Biochemist: The target is an ASCH domain-containing protein from Hyphomicrobiales, or possibly one domain of it. Its sequence is: MAHVRAQIRAWLAMNLTGSAEAGKNVYEQRTLPLSKQDVPALIFSVQGERVTTIDLSSRQQRIVTVRVTAVVKGDNATGSDTLDALGAFVEEKIAATPKLGGFVKYYEYLGSNFAFNSDGERTLCMLSMDFALAVFTRREDPETAI

The starting binder is a 73-residue minibinder: SRRAFFQRILAVSLFLFYASQGQEPDPSDDEIIASSLRDLELLARTPAERRRLRRVQRAFRRFLRRRARRQAQ

Where does it sit?

Structural biologist: Two of its helices lie against a patch of target strands and loops, which includes nonpolar Ile54, Leu56 and Phe136 alongside charged Asp55, Arg59 and Lys105. All structures and outcomes here are computed, not measured.

Biochemist: Is the binder with p.Gln7Lys and p.Val12Ala a stronger one?

Structural biologist: No, it is predicted to be much weaker, and cannot be placed reliably on the target. In the binder's first helix, Gln7 only grazes target Thr52 and Val12 has no lasting contact, so the contacts don't explain the loss.

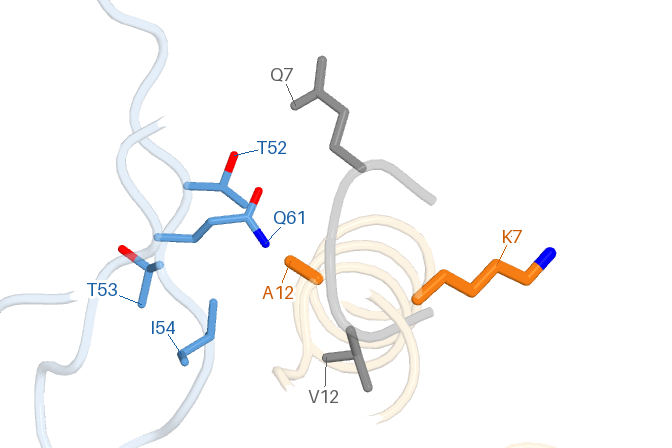
Binder mutations p.Gln7Lys and p.Val12Ala near target Thr52, Thr53, Ile54 and Gln61, with old side chains gray, new ones orange and target residues blue. Each close-up shows one of several predicted models, with close polar atoms joined by dashes; a bond that most other predictions lack is treated as absent in the text.

Biochemist: Does the variant with p.Phe15Leu and p.Gly22Asp bind more tightly than the parent sequence?

Structural biologist: Yes, far more tightly in the prediction, and it becomes the parent sequence. Leu15 keeps phenylalanine's contacts with target Lys105 and Phe136 but leaves Tyr106. In the binder's loop, Asp22 forms a salt bridge to target Lys99, where glycine offered nothing. Binder Asp26 and Ser28 now engage target Lys105, while binder Ala11 shifts from target Thr52 to Gln61. Better charge pairing may help, though neither mutation can take sole credit.

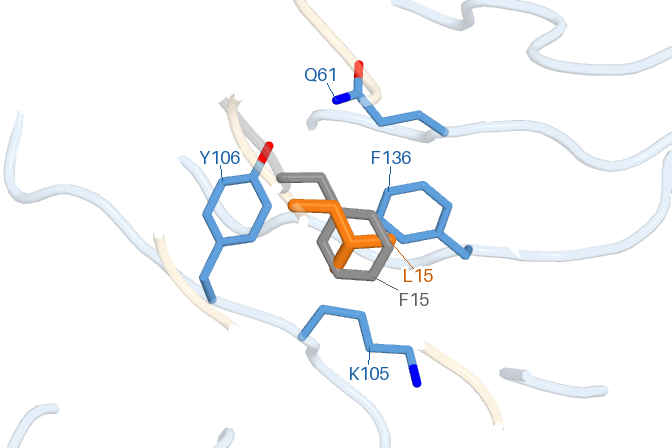
Binder p.Phe15Leu beside target Gln61, Lys105, Tyr106 and Phe136.

Biochemist: True or false: p.Arg8Gln with p.Leu14Ile weakens binding.

Structural biologist: True, predicted binding falls sharply, with no dependable placement. In the parent sequence, Arg8 hydrogen-bonds to the backbone of target Thr53 and lies against Ile54, while Leu14 touches target Tyr106. Glutamine may lack the reach, and beta-branched isoleucine may suit the helix less.

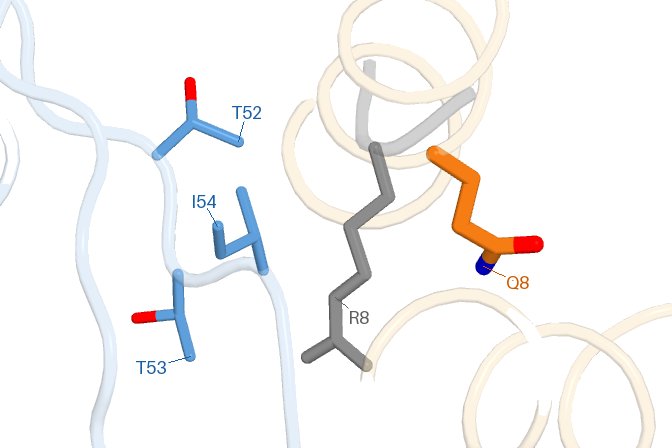
Binder p.Arg8Gln near target Thr52, Thr53 and Ile54, overlaid on the parent sequence's pose.

Biochemist: Do p.Leu14Arg and p.Ser36Ala reduce affinity?

Structural biologist: No, predicted affinity rises, and both are carried forward. Arg14 keeps leucine's contact with target Tyr106 and adds a salt bridge to Glu108. In the second helix, Ala36 gives up serine's hydrogen bond to the backbone of target Ile54, just brushing that residue and Asp55. The new charge pair is a plausible cause, but is not isolated.

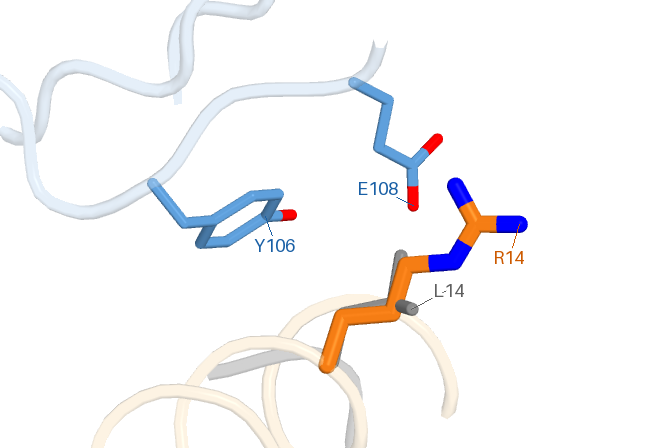
Binder p.Leu14Arg beside target Tyr106 and Glu108.

Biochemist: If the binder carried p.Asp26Ser and p.Ala36Leu, would binding get stronger?

Structural biologist: No, it would be expected to weaken greatly. Ser26 loses the loop's salt bridge to target Lys105. Leu36 presses against target Ile54 and Asp55, and binder Leu43 reaches target Leu56, but binder Ser35 loses its hydrogen bond to Asp55. The added bulk may disturb polar contacts nearby.

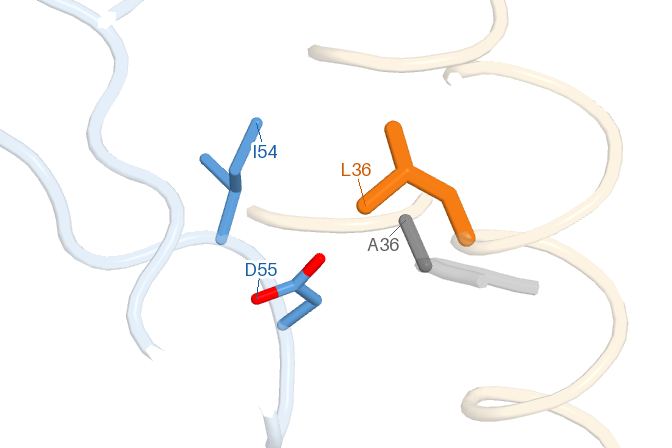
Binder p.Ala36Leu beside target Ile54 and Asp55.

Biochemist: Is the p.Arg14Ile, p.Ser28Ile variant a stronger binder?

Structural biologist: No, it is modelled as far weaker. Ile14 still touches target Tyr106 but cannot pair with Glu108. Ile28 trades serine's hydrogen bond to target Lys105 for glancing contact with it and Ile146. Binder Asp29 settles against that lysine, which apparently doesn't compensate for the lost polar bonds.

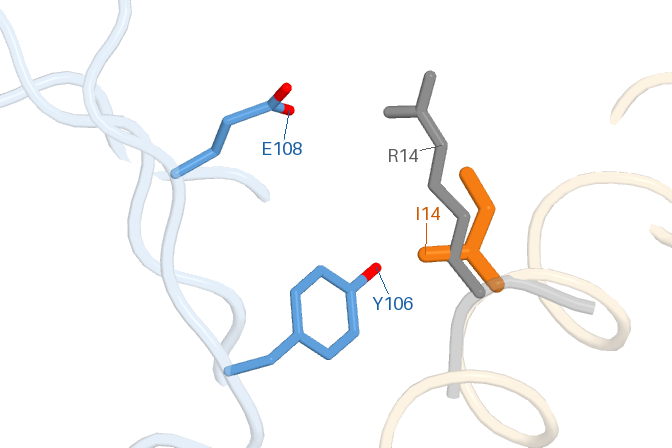
Binder p.Arg14Ile beside target Tyr106 and Glu108.

Biochemist: Do p.Asp29Glu and p.Ile32Gln give tighter binding than the parent sequence?

Structural biologist: No, predicted binding is much weaker, and the binder's position is uncertain. Both sit in the second helix, where Asp29 pairs with target Lys105 and Ile32 nestles against target Arg59, Phe136 and Ile146. A polar amide probably suits that largely hydrophobic spot poorly, and the longer acid could also be misplaced.

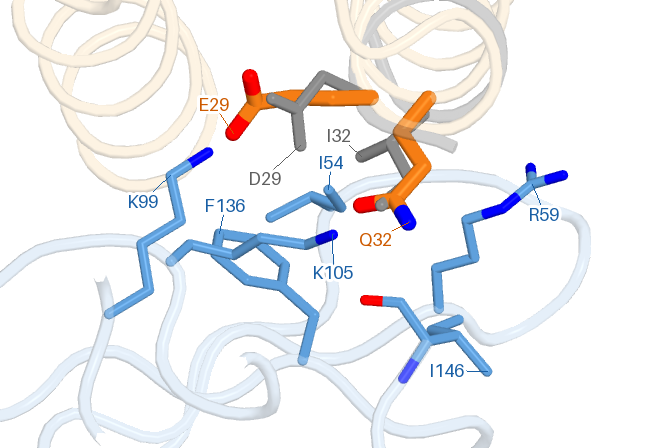
Binder p.Asp29Glu and p.Ile32Gln among target Ile54, Arg59, Lys99, Lys105, Phe136 and Ile146.

Biochemist: True or false: p.Arg14Tyr, p.Asp22Asn and p.Asp29Lys together make a weaker binder.

Structural biologist: True, much weaker by prediction, with no trustworthy complex. The original residues form salt bridges to target Glu108, Lys99 and Lys105, respectively. None of the replacements has the matching charge, and Lys29 might repel target Lys105.

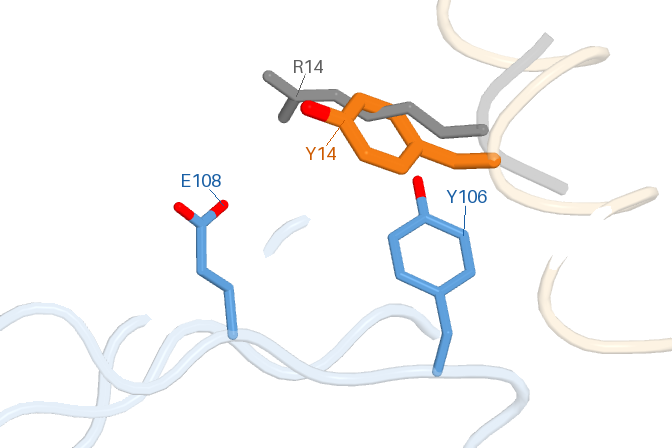
Binder p.Arg14Tyr near target Tyr106 and Glu108.

Biochemist: Do p.Arg8Phe and p.Asp26Glu reduce affinity?

Structural biologist: Yes, computed affinity drops steeply, and no clear binding mode emerges. A phenyl ring cannot replace Arg8's hydrogen bond to the backbone of target Thr53. Glu26 retains the charge that pairs with target Lys105, though its extra length could matter too.

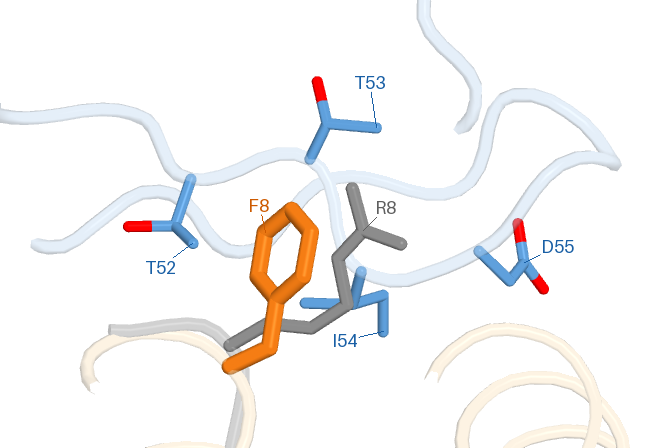
Binder p.Arg8Phe near target Thr52 to Asp55, overlaid on the parent sequence's pose.

Biochemist: With p.Arg14Ala and p.Tyr18Phe, would binding get stronger?

Structural biologist: No, it is predicted to weaken. Ala14 loses the salt bridge to target Glu108 and scarcely reaches Tyr106. One helical turn along, Phe18 still lies against both, but lacks the hydroxyl that hydrogen-bonds to Glu108. Binder Leu15 gains contact with target Tyr106, yet leaving the glutamate without these polar partners probably costs more.

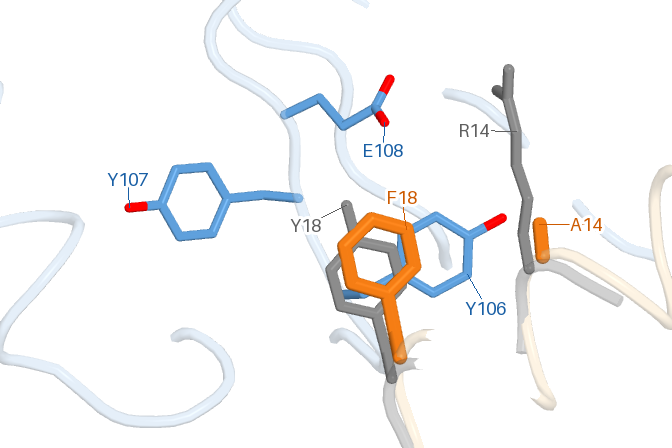
Binder p.Arg14Ala and p.Tyr18Phe beside target Tyr106, Tyr107 and Glu108.

Biochemist: Is the p.Gln7Arg, p.Arg8Gln variant a stronger binder?

Structural biologist: No, the prediction is far weaker, without a reliable placement. Gln7 only skims target Thr52, whereas Arg8 holds target Thr53 and Ile54. Moving the arginine by one residue points it in a different direction around the helix, so it probably cannot do the same job.

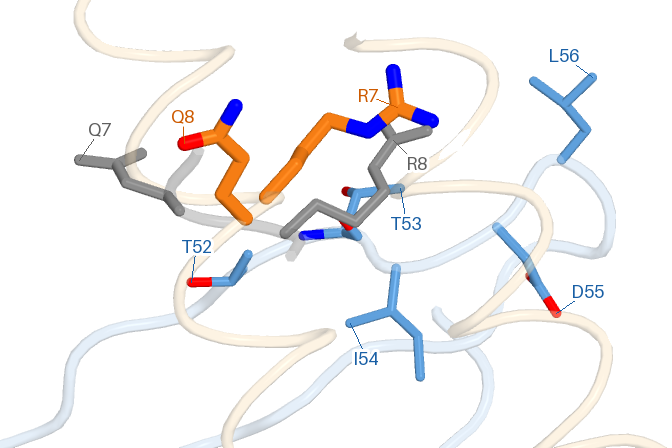
Binder p.Gln7Arg and p.Arg8Gln near target Thr52 to Leu56, overlaid on the parent sequence's pose.

Biochemist: Does the variant with p.Ala11Leu, p.Tyr18Leu and p.Glu31Ser bind more tightly?

Structural biologist: No, modelled binding is much weaker, and its position is unresolved. Ala11 sits against target Gln61, where leucine may be too large. Leu18 has neither the ring that meets target Tyr106 nor the hydroxyl for Glu108. Binder Glu31 has only marginal contact with target Arg59. Their effects cannot be separated.

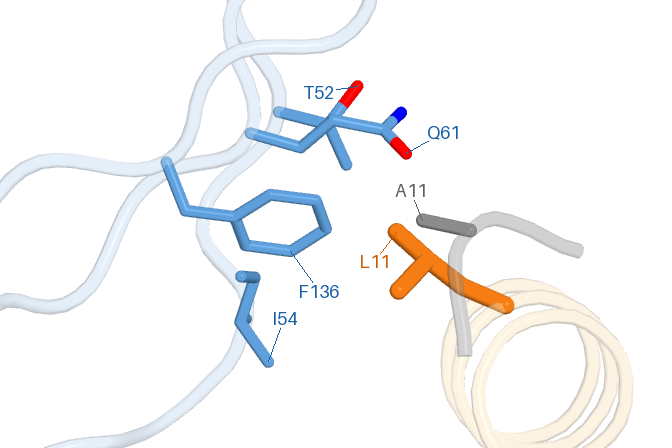
Binder p.Ala11Leu near target Thr52, Ile54, Gln61 and Phe136.

Biochemist: True or false: p.Leu15Tyr with p.Asp22His weakens binding.

Structural biologist: True, by a large predicted margin. Tyr15 adds target Tyr106 to leucine's contacts, but His22 loses target Lys99, and binder Ser28 loses its hydrogen bond to target Lys105. Binder Ala11 gains contacts with target Thr52 and Gln61, and binder Glu24 a backbone hydrogen bond with Lys99. This partly resembles the starting arrangement with Phe15, so a ring here may seat the binder less favorably.

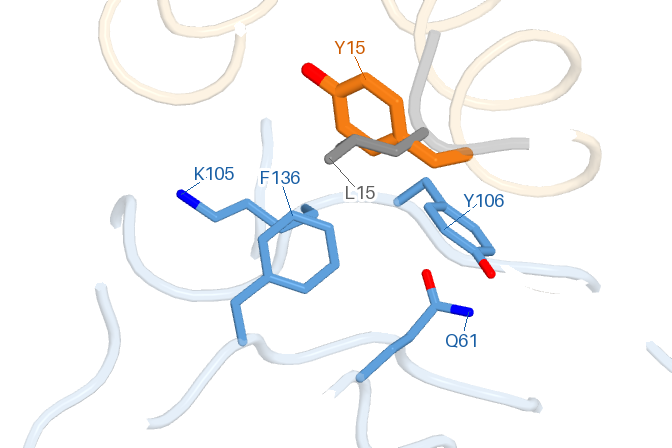
Binder p.Leu15Tyr beside target Gln61, Lys105, Tyr106 and Phe136.

Biochemist: Do p.Tyr18Val and p.Ser35His reduce affinity?

Structural biologist: Yes, predicted affinity falls a long way. Val18 keeps contact with target Tyr106 but loses Glu108. In the second helix, Ser35 hydrogen-bonds to both target Asp55 and Arg59, whereas histidine merely leans on Arg59. A small hydroxyl seems better suited to linking that pair.

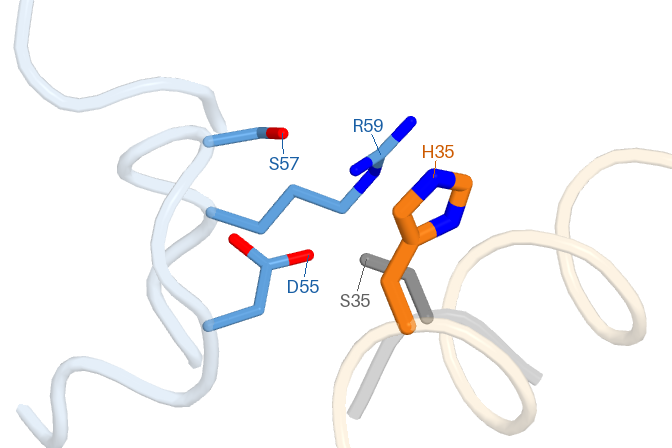
Binder p.Ser35His beside target Asp55, Ser57 and Arg59.

Biochemist: If the binder carried p.Asp22Asn and p.Ala36Ser, would binding get stronger?

Structural biologist: No, it is expected to stay about the same, so the parent sequence stands. Asn22 loses the salt bridge to target Lys99, while Ser36 regains the hydrogen bond to the backbone of target Ile54. The changes may cancel, or neither may matter much.

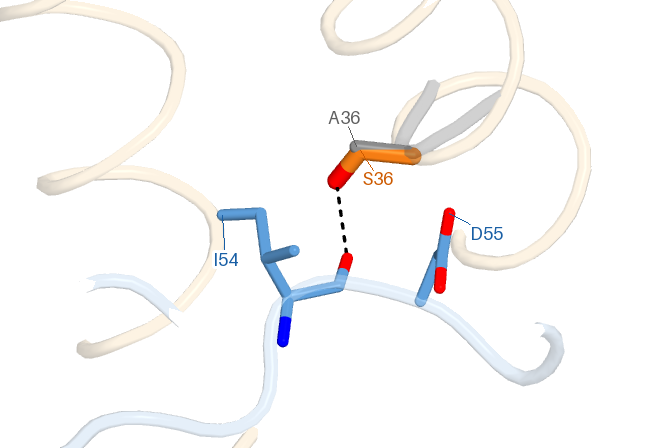
Binder p.Ala36Ser beside target Ile54 and Asp55.

Biochemist: Is the variant with p.Phe6Arg, p.Gln7Glu and p.Arg14Lys a stronger binder?

Structural biologist: Yes, it is predicted to be stronger, and it becomes the parent sequence. Position 6 has no consistent target contact with either residue, and Glu7 grazes target Thr52 as glutamine does. Lys14 preserves the contact with target Tyr106 and the salt bridge to Glu108. The contacts don't account for the gain.

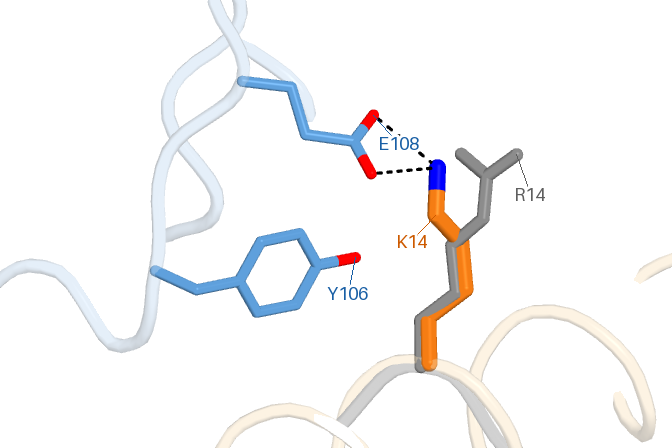
Binder p.Arg14Lys beside target Tyr106 and Glu108.

Biochemist: Do p.Tyr18Phe and p.Asp39Glu give tighter binding than the parent sequence?

Structural biologist: No, computed binding is weaker. Phe18 again lacks the hydrogen bond to target Glu108. Glu39, like aspartate, rests against target Asp55 and Leu56 and hydrogen-bonds to the Leu56 backbone, still placing like charges close together. Binder Ala36 also slips away from target Ile54. The missing hydroxyl is a likely contributor, though it is never removed alone.

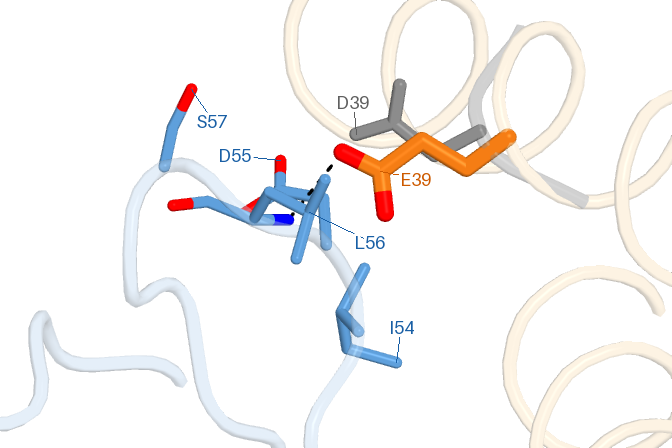
Binder p.Asp39Glu beside target Ile54, Asp55, Leu56 and Ser57.

Biochemist: True or false: p.Leu15Arg, p.Tyr18Glu and p.Ser28Asp together weaken binding.

Structural biologist: True, predicted binding is far weaker, with no credible placement. Arg15 would bring positive charge to where leucine meets target Lys105 and Phe136, and Glu18 would face target Glu108, so repulsion is plausible. Asp28 could in principle pair with target Lys105, serine's hydrogen-bond partner, but any benefit is hidden.

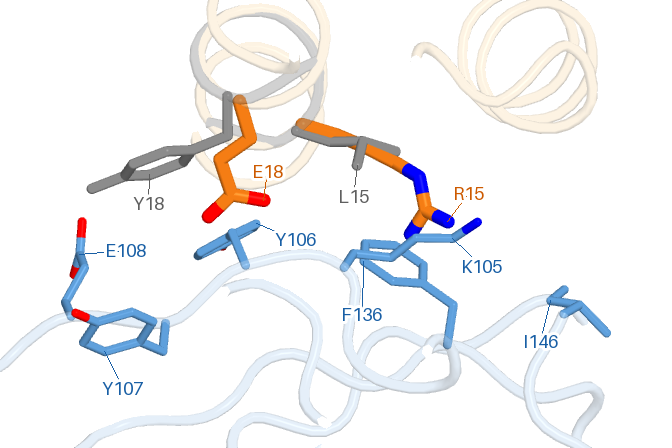
Binder p.Leu15Arg and p.Tyr18Glu near target Lys105 to Glu108, Phe136 and Ile146, overlaid on the parent sequence's pose.

Biochemist: Which design is best overall?

Structural biologist: The one carrying p.Phe6Arg, p.Gln7Glu, p.Leu14Lys, p.Phe15Leu, p.Gly22Asp and p.Ser36Ala. It has a confidently modelled interface and is predicted to bind far better than the start: SRRAFRERILAVSKLLFYASQDQEPDPSDDEIIASALRDLELLARTPAERRRLRRVQRAFRRFLRRRARRQAQ

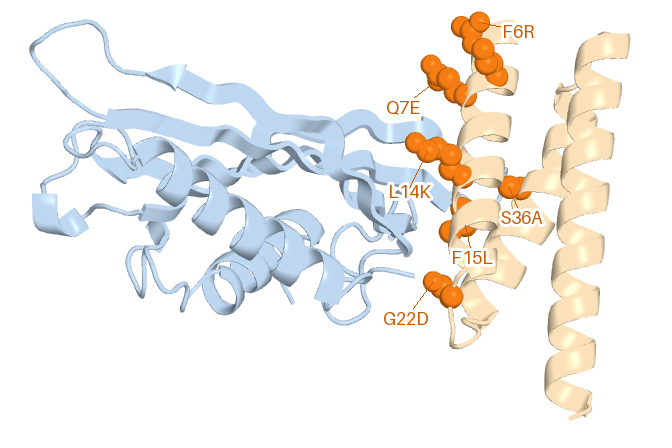
The whole final complex, with the target pale blue, the binder pale orange and side chains that differ from the start as orange spheres.

Biochemist: So what does this target want from a binder?

Structural biologist: Since mutations come in groups, each preference is an inference. On the first helix, the predictions favor Arg8 for the backbone of target Thr53, lysine or arginine at 14 together with Tyr18 for target Tyr106 and Glu108, and Leu15 against target Phe136. They favor binder Asp26, Ser28 and Asp29 around target Lys105, while Asp22 pairs with target Lys99 but may be replaceable. On the second helix, they favor hydrophobic Ile32, Ser35 between target Asp55 and Arg59, alanine or serine at 36, and Asp39 by target Leu56.

They disfavor extra bulk at binder positions 11, 15, 35 and 36, new like charges facing target Lys105 or Glu108, and trading the polar contacts at binder positions 8, 14, 18 and 28 for purely hydrophobic ones.